# Minibinder variants against the ACAP2 Arf-GAP domain

The target is the Arf-GAP domain of human Arf-GAP with coiled-coil, ANK repeat and PH domain-containing protein 2 (ACAP2).

Target sequence: ESALQRVQCIPGNASCCDCGLADPRWASINLGITLCIECSGIHRSLGVHFSKVRSLTLDTWEPELLKLMCELGNDVINRVYEANVEKMGIKKPQPGQRQEKEAYIRAKYVERKFVDKYSISL

Starting binder sequence: SREKRIMAQEHAENFALLVNTMQVAKVQLDAEDARGDMSQAEYRRVKRALDRFEKFLKRELRLARRRLAREERAERAAQ

Computed backbone of the complex, before any changes:
């Protein structure tokens, strides 16, 4: 069974984590998410400190890394990174809206504007 | 070099922020469960996934801090 088949079968992973485009063929291996080609390009621009992009179809995958990707998933990760999107009235970008997608992705992962930031002392 | 230390420091700081973000998410998930806002099966599944990801991030953070310490020593030795 291919890496693409295994990862895409995880609930939430059949659509791009950031814009919802079907059949995402790219992944961010340090975020545990699947991405369409356009969002993956935007993720590359963030730098490897924020997102490490890999192809689900063109790259080889270590079994340990595939297992991690299959244990996480877009739905779980978005509970963290999109925790406050609905409450804040933020419109999630649509496929094809590159400028909106770039602004959203930077706000989501670089600025972490949508995570729950208060009341927790660590 | 100085550049290598700076990059290593930023790398470690990024993982530390991600670990903190995961810890916040777990507290929020527990609050949802306490309010009865999710099934026990869903809670257990999501909680296990978050715990697994946190363990991964903490391991990466330890490795990033070891690299930072090596770069700090190298920078001092070059002065």
């Amino acid at each position: 069974e291919s890496a693409l088949q295994r990862v895409q079968c995880i609930p939430g992973n059949a659509s791009c984590c950031d814009c919802g485009l079907a059949d995402p063929r790219w992944a961010s291996i340090n975020l545990g998410i699947t991405l369409c080609i356009e969002c993956s390009g935007i993720h590359r621009s963030l730098g490897v400190h924020f997102s490490k992009v890999r192809s689900l179809t063109l790259d080889t995958w270590e079994p340990e890394l595939l297992k991690l990707m299959c244990e996480l998933g877009n739905d779980v990760i978005n509970r963290v990174y999109e925790a406050n999107v609905e409450k804040m009235g933020i419109k999630k970008p649509q496929p094809g809206q590159r400028q909106e997608k770039e602004a959203y992705i930077r706000a989501k992962y670089v600025e972490r504007k949508f995570v729950d930031k208060y009341s927790i002392s660590l | 070099s100085r550049e290598k230390r700076i990059m290593a420091q930023e790398h470690a700081e990024n993982f530390a922020l991600l670990v903190n973000t995961m810890q916040v998410a777990k507290v929020q998930l527990d609050a949802e469960d306490a309010r009865g806002d999710m099934s026990q099966a869903e809670y257990r599944r999501v909680k296990r996934a978050l715990d697994r990801f946190e363990k991964f991030l903490k391991r990466e953070l330890r490795l990033a801090r070891r690299r930072l310490a090596r770069e700090e020593r190298a920078e001092r030795a070059a002065q």

All structures and outcomes here are computed predictions, and none has been confirmed by experiment.

## Trial 1: E10L+N20E

Both replacements lie in the binder's first helix, where E10 has no steady target contact and N20 only grazes target L122. The variant ranks far higher than the start and becomes the reference, the design on which further replacements are made.

L10 rests against target H49, while E20 only brushes target K117. Elsewhere, binder Q28 meets target D116 and binder E42 forms a salt bridge with target R79. Covering the histidine ring with a nonpolar side chain plausibly helps, but neither replacement is tested alone.

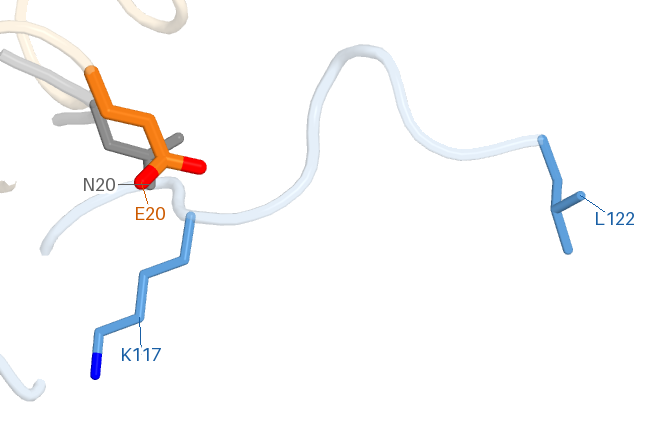
N20E beside target K117 and L122, with the old side chain in gray, the new one in orange and target residues in blue. In every panel, a dashed line is a polar contact in that particular model; the text counts only contacts that most of the models share.

## Trial 2: T21Q+M22E

Midway along helix 1, binder T21 hydrogen-bonds to target R112 and binder M22 lies against target V80. Predicted binding is far weaker with this pair, and the reference stays.

The binder can no longer be placed on the target with confidence, so no new contacts can be read. A charge beside the nonpolar valine may be costly, or glutamine may be too long for the threonine's place.

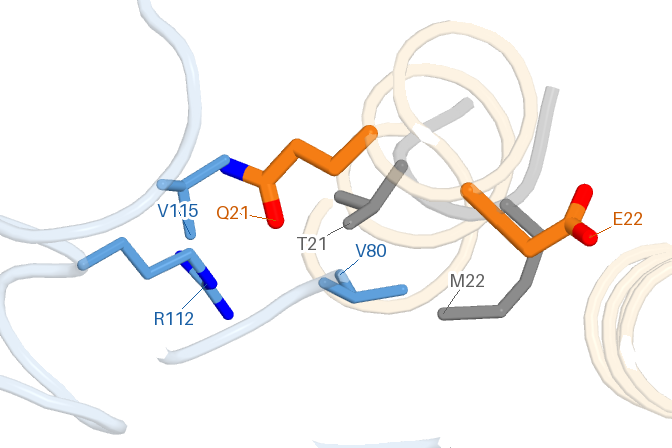
T21Q+M22E with target V80, R112 and V115.

## Trial 3: F15Y

Binder F15, in helix 1, makes no consistent contact with the target, and the replacement adds a hydroxyl to its ring. The predicted effect is positive, and F15Y joins the reference.

Y15 sits against target N30 and hydrogen-bonds to target K52. The hydroxyl probably gives the ring a way to engage these polar loop residues that phenylalanine lacks.

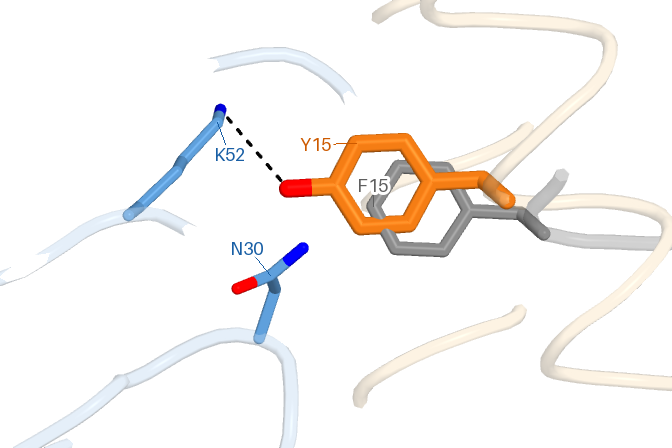
F15Y with target N30 and K52.

## Trial 4: N14F

In helix 1, binder N14 hydrogen-bonds to the backbone of target H49 and touches both H49 and its neighbour F50. The variant ranks about level with the reference and is not kept.

F14 retains only the contact with target F50. Its larger nonpolar surface may make up for the lost hydrogen bond.

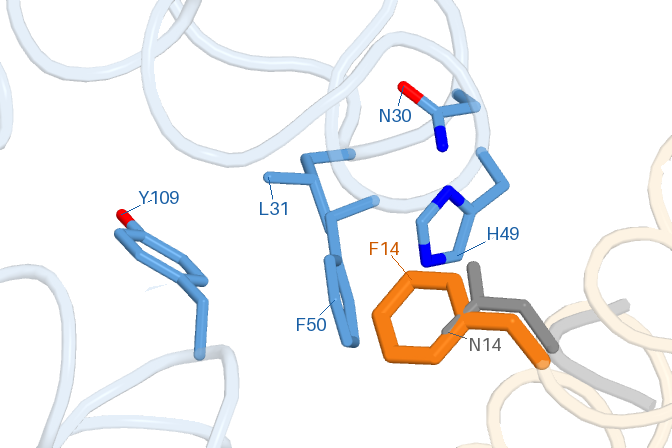
N14F with target N30, L31, H49, F50 and Y109.

## Trial 5: F53L

Binder F53 projects from helix 2 into a mostly nonpolar pocket formed by target N30, L31, L68, L72 and I77. With leucine here, predicted affinity is far lower, so F53 stays.

Of that pocket, L53 reaches only L72. Binder L10, H11 and Y15 also lose contacts with target loops, although binder E60 gains a salt bridge to target K52. Leucine seems too small to fill the pocket, and the poor fit may disturb helix 1 as well.

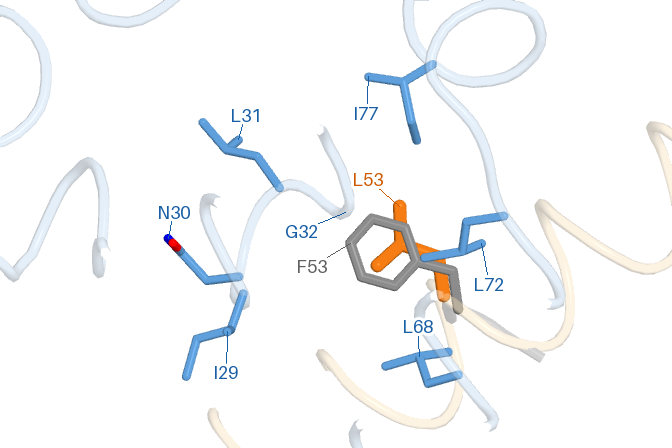
F53L among target residues including N30, L31, L68, L72 and I77.

## Trial 6: Q28K

This replacement puts a positive charge in helix 1, where binder Q28 lies against target D116. Predicted binding is essentially unchanged, and the reference keeps Q28.

K28 forms a salt bridge with target D116 and touches target S121, but binder Y15 loses its contacts with target N30 and K52. The changes may cancel, or the salt bridge may be worth little because water competes for both charges.

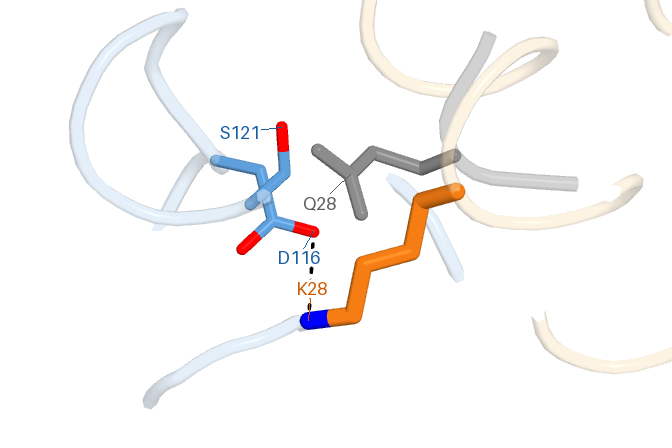
Q28K with target D116 and S121.

## Trial 7: M38Y

Binder M38 sits in the loop between the helices and makes only glancing contact with target R79. By the score, tyrosine is neither superior nor inferior, and it is not carried forward.

Y38 lies along target R79 and hydrogen-bonds to it, while binder E32 loses its salt bridge to the same arginine. R79 appears to trade one partner for another with no net benefit.

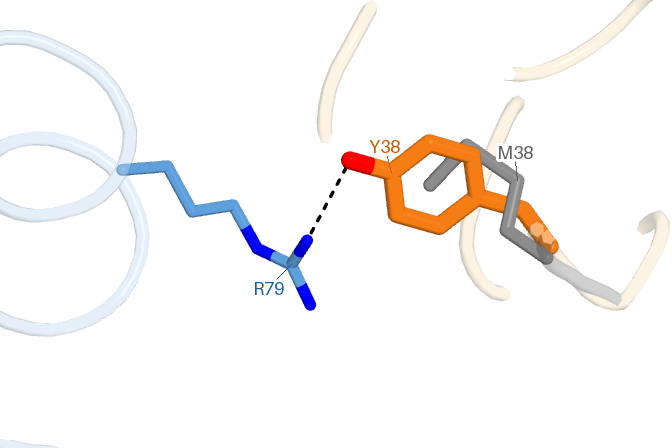
M38Y with target R79.

## Trial 8: H11I+R52I

Binder H11, in helix 1, touches target V48 and H49, and binder R52, in helix 2, forms a salt bridge with target E71. The predicted effect of replacing both is neutral, leaving the reference as it is.

I11 keeps the contact with target H49, and I52 touches target E71 without pairing with its charge. This trial alone cannot distinguish two neutral replacements from two that offset each other.

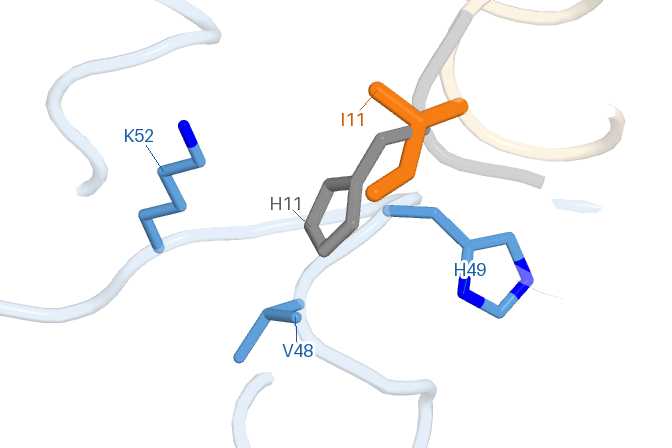
H11I with target V48, H49 and K52.

## Trial 9: L29Y+F53W

Binder L29, in helix 1, just reaches target R79, while binder F53 occupies the pocket around target L31, L68 and L72. With both side chains enlarged, predicted affinity is about the same, and neither replacement is kept.

Y29 meets target V76 and R79. W53 adds target I29, G32 and M69 but gives up I77, and binder E42 loses its salt bridge to target R79. The pocket seems able to hold a larger aromatic ring, although a gain from one replacement could hide a cost from the other.

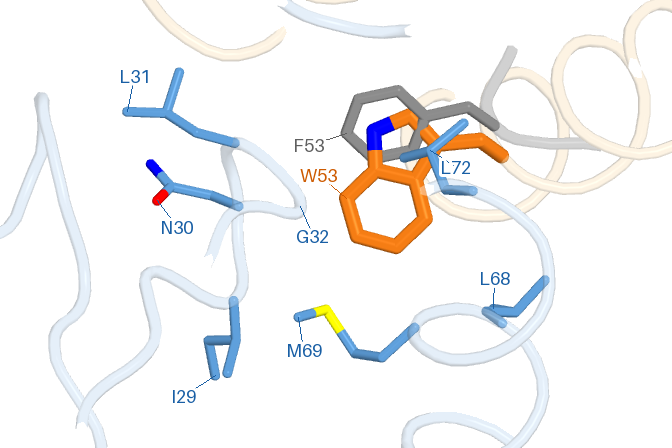
F53W with target I29, N30, L31, G32, L68, M69 and L72.

## Trial 10: F53Y

Here a hydroxyl is added to binder F53, whose ring contacts target N30, L31, L68, L72 and I77. The variant is inferior by the score and is set aside.

Y53 hydrogen-bonds to the backbone of target N30 and still touches L31, L72 and I77, but no longer L68. Binder L10 and N14 also come away from target H49. The new bond probably does not repay the cost of fitting a polar group into a largely nonpolar pocket.

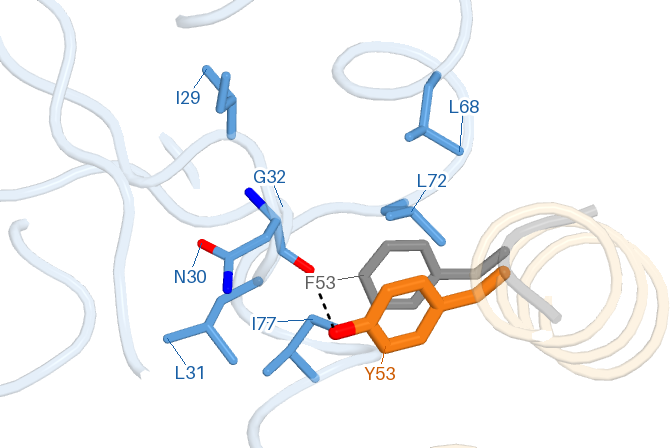
F53Y with nearby target residues including N30, L31, L68, L72 and I77.

## Trial 11: R52I+F53H

These replacements are neighbours in helix 2, where binder R52 pairs with target E71 and binder F53 fills the nonpolar pocket. The combination ranks lower than the reference, which stands.

I52 again touches target E71. H53 hydrogen-bonds to the backbone of target N30 and contacts L31 and L72, losing L68 and I77. A smaller, more polar ring is a likely cause, in line with trials 5 and 10, though R52I may contribute.

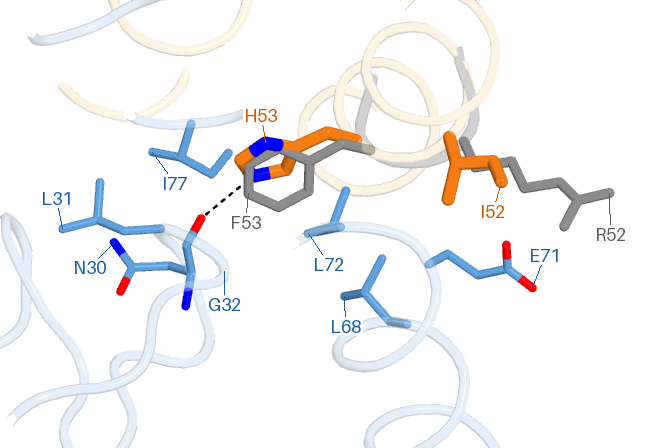
R52I+F53H with target residues including N30, L31, L68, E71 and L72.

## Trial 12: H11I

Binder H11, which contacts target V48 and H49, is now replaced on its own. Predicted binding is slightly stronger, and this variant becomes the reference.

I11 touches only target H49, so the contacts do not explain the gain. Since trial 8 starts from the same reference and comes out level, R52I may carry a small cost that offsets H11I there.

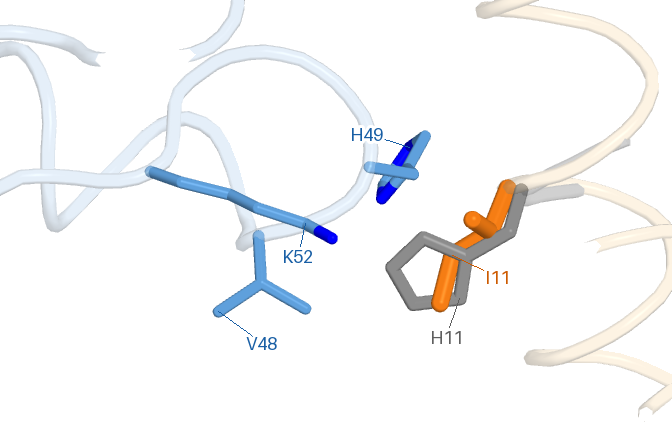
H11I beside target V48, H49 and K52.

## Trial 13: V46I

In helix 2, binder V46 rests against target V76 and R79, and isoleucine lengthens it by one carbon. The ranking hardly moves, so V46 remains.

I46 keeps only the contact with target V76. Binder T21 and V24 gain contact with target V80, while binder A49 loses target V76. The extra bulk seems to redistribute the packing without improving it.

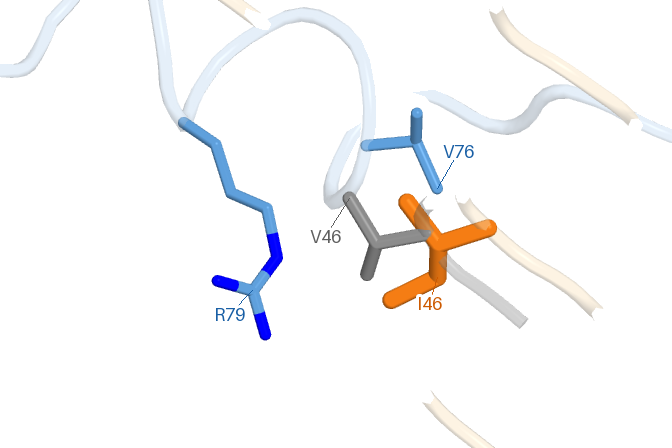
V46I with target V76 and R79.

## Trial 14: F56L

Binder F56 sits one turn along helix 2 from F53 and covers target L65 and L68. The predicted effect of leucine is strongly negative, and the reference is retained.

L56 only skims those two leucines, and binder Y15, A25 and Q28 lose contacts along helix 1. As at position 53, being nonpolar is apparently not enough, and the reach and broad face of the ring probably matter.

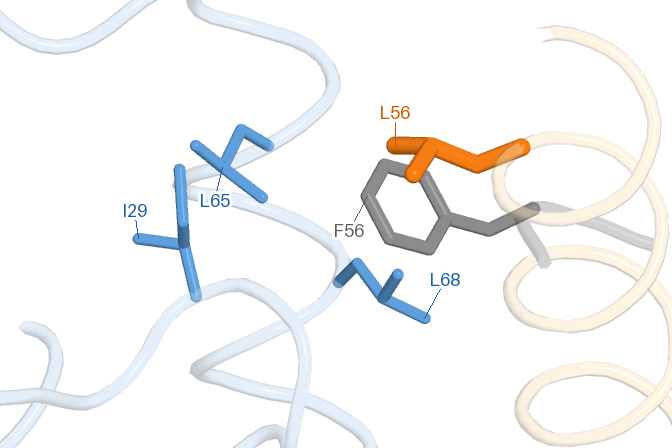
F56L with target I29, L65 and L68.

## Trial 15: E32Y

Toward the end of helix 1, binder E32 forms a salt bridge with target R79. The tyrosine variant ranks far lower and is dropped.

The prediction gives no reliable arrangement of the complex. Losing the charge pair may contribute, but that bridge also disappears in trial 7 without a net penalty. The bulk of tyrosine or the removal of the negative charge itself may therefore matter too.

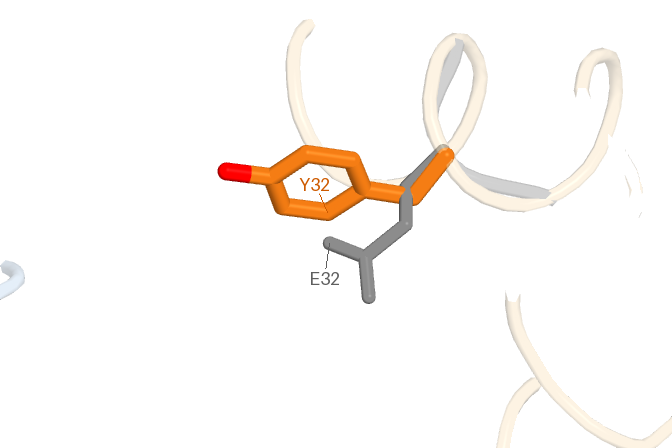
E32Y, with the old binder laid onto the new pose and no target residue near enough to draw.

## Final design

The best design is the reference from trial 12, which carries E10L+H11I+F15Y+N20E. It ranks far higher than the start, and its interface is predicted with confidence.

Final sequence: SREKRIMAQLIAENYALLVETMQVAKVQLDAEDARGDMSQAEYRRVKRALDRFEKFLKRELRLARRRLAREERAERAAQ

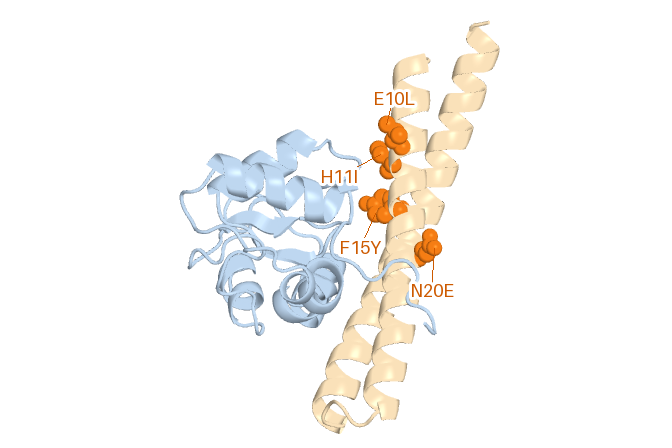
The whole final complex, with the target in pale blue, the binder in pale orange and side chains that differ from the start as orange spheres.

## What the target wants from a binder

On helix 2, the predictions favor phenylalanine at binder positions 53 and 56, the first in the pocket around target L31, L68, L72 and I77 and the second over target L65 and L68. Leucine is strongly disfavored at either. At 53, tyrosine ranks lower despite a new hydrogen bond, as does histidine alongside R52I, while tryptophan is tolerated alongside L29Y.

On helix 1, they favor tyrosine at 15 to reach target N30 and K52 and, slightly, isoleucine at 11 beside target H49. Binder L10, also against that histidine, is favored as a pair with E20. Binder T21 and M22 are best kept, since T21Q+M22E is strongly disfavored, and so is binder E32, where glutamate facing target R79 far outranks tyrosine.

Extra bulk or new polar contacts at binder positions 14, 28, 38 and 46 bring no predicted gain in the variants tried. A new local contact often comes with losses elsewhere, so each replacement is best judged across the whole interface.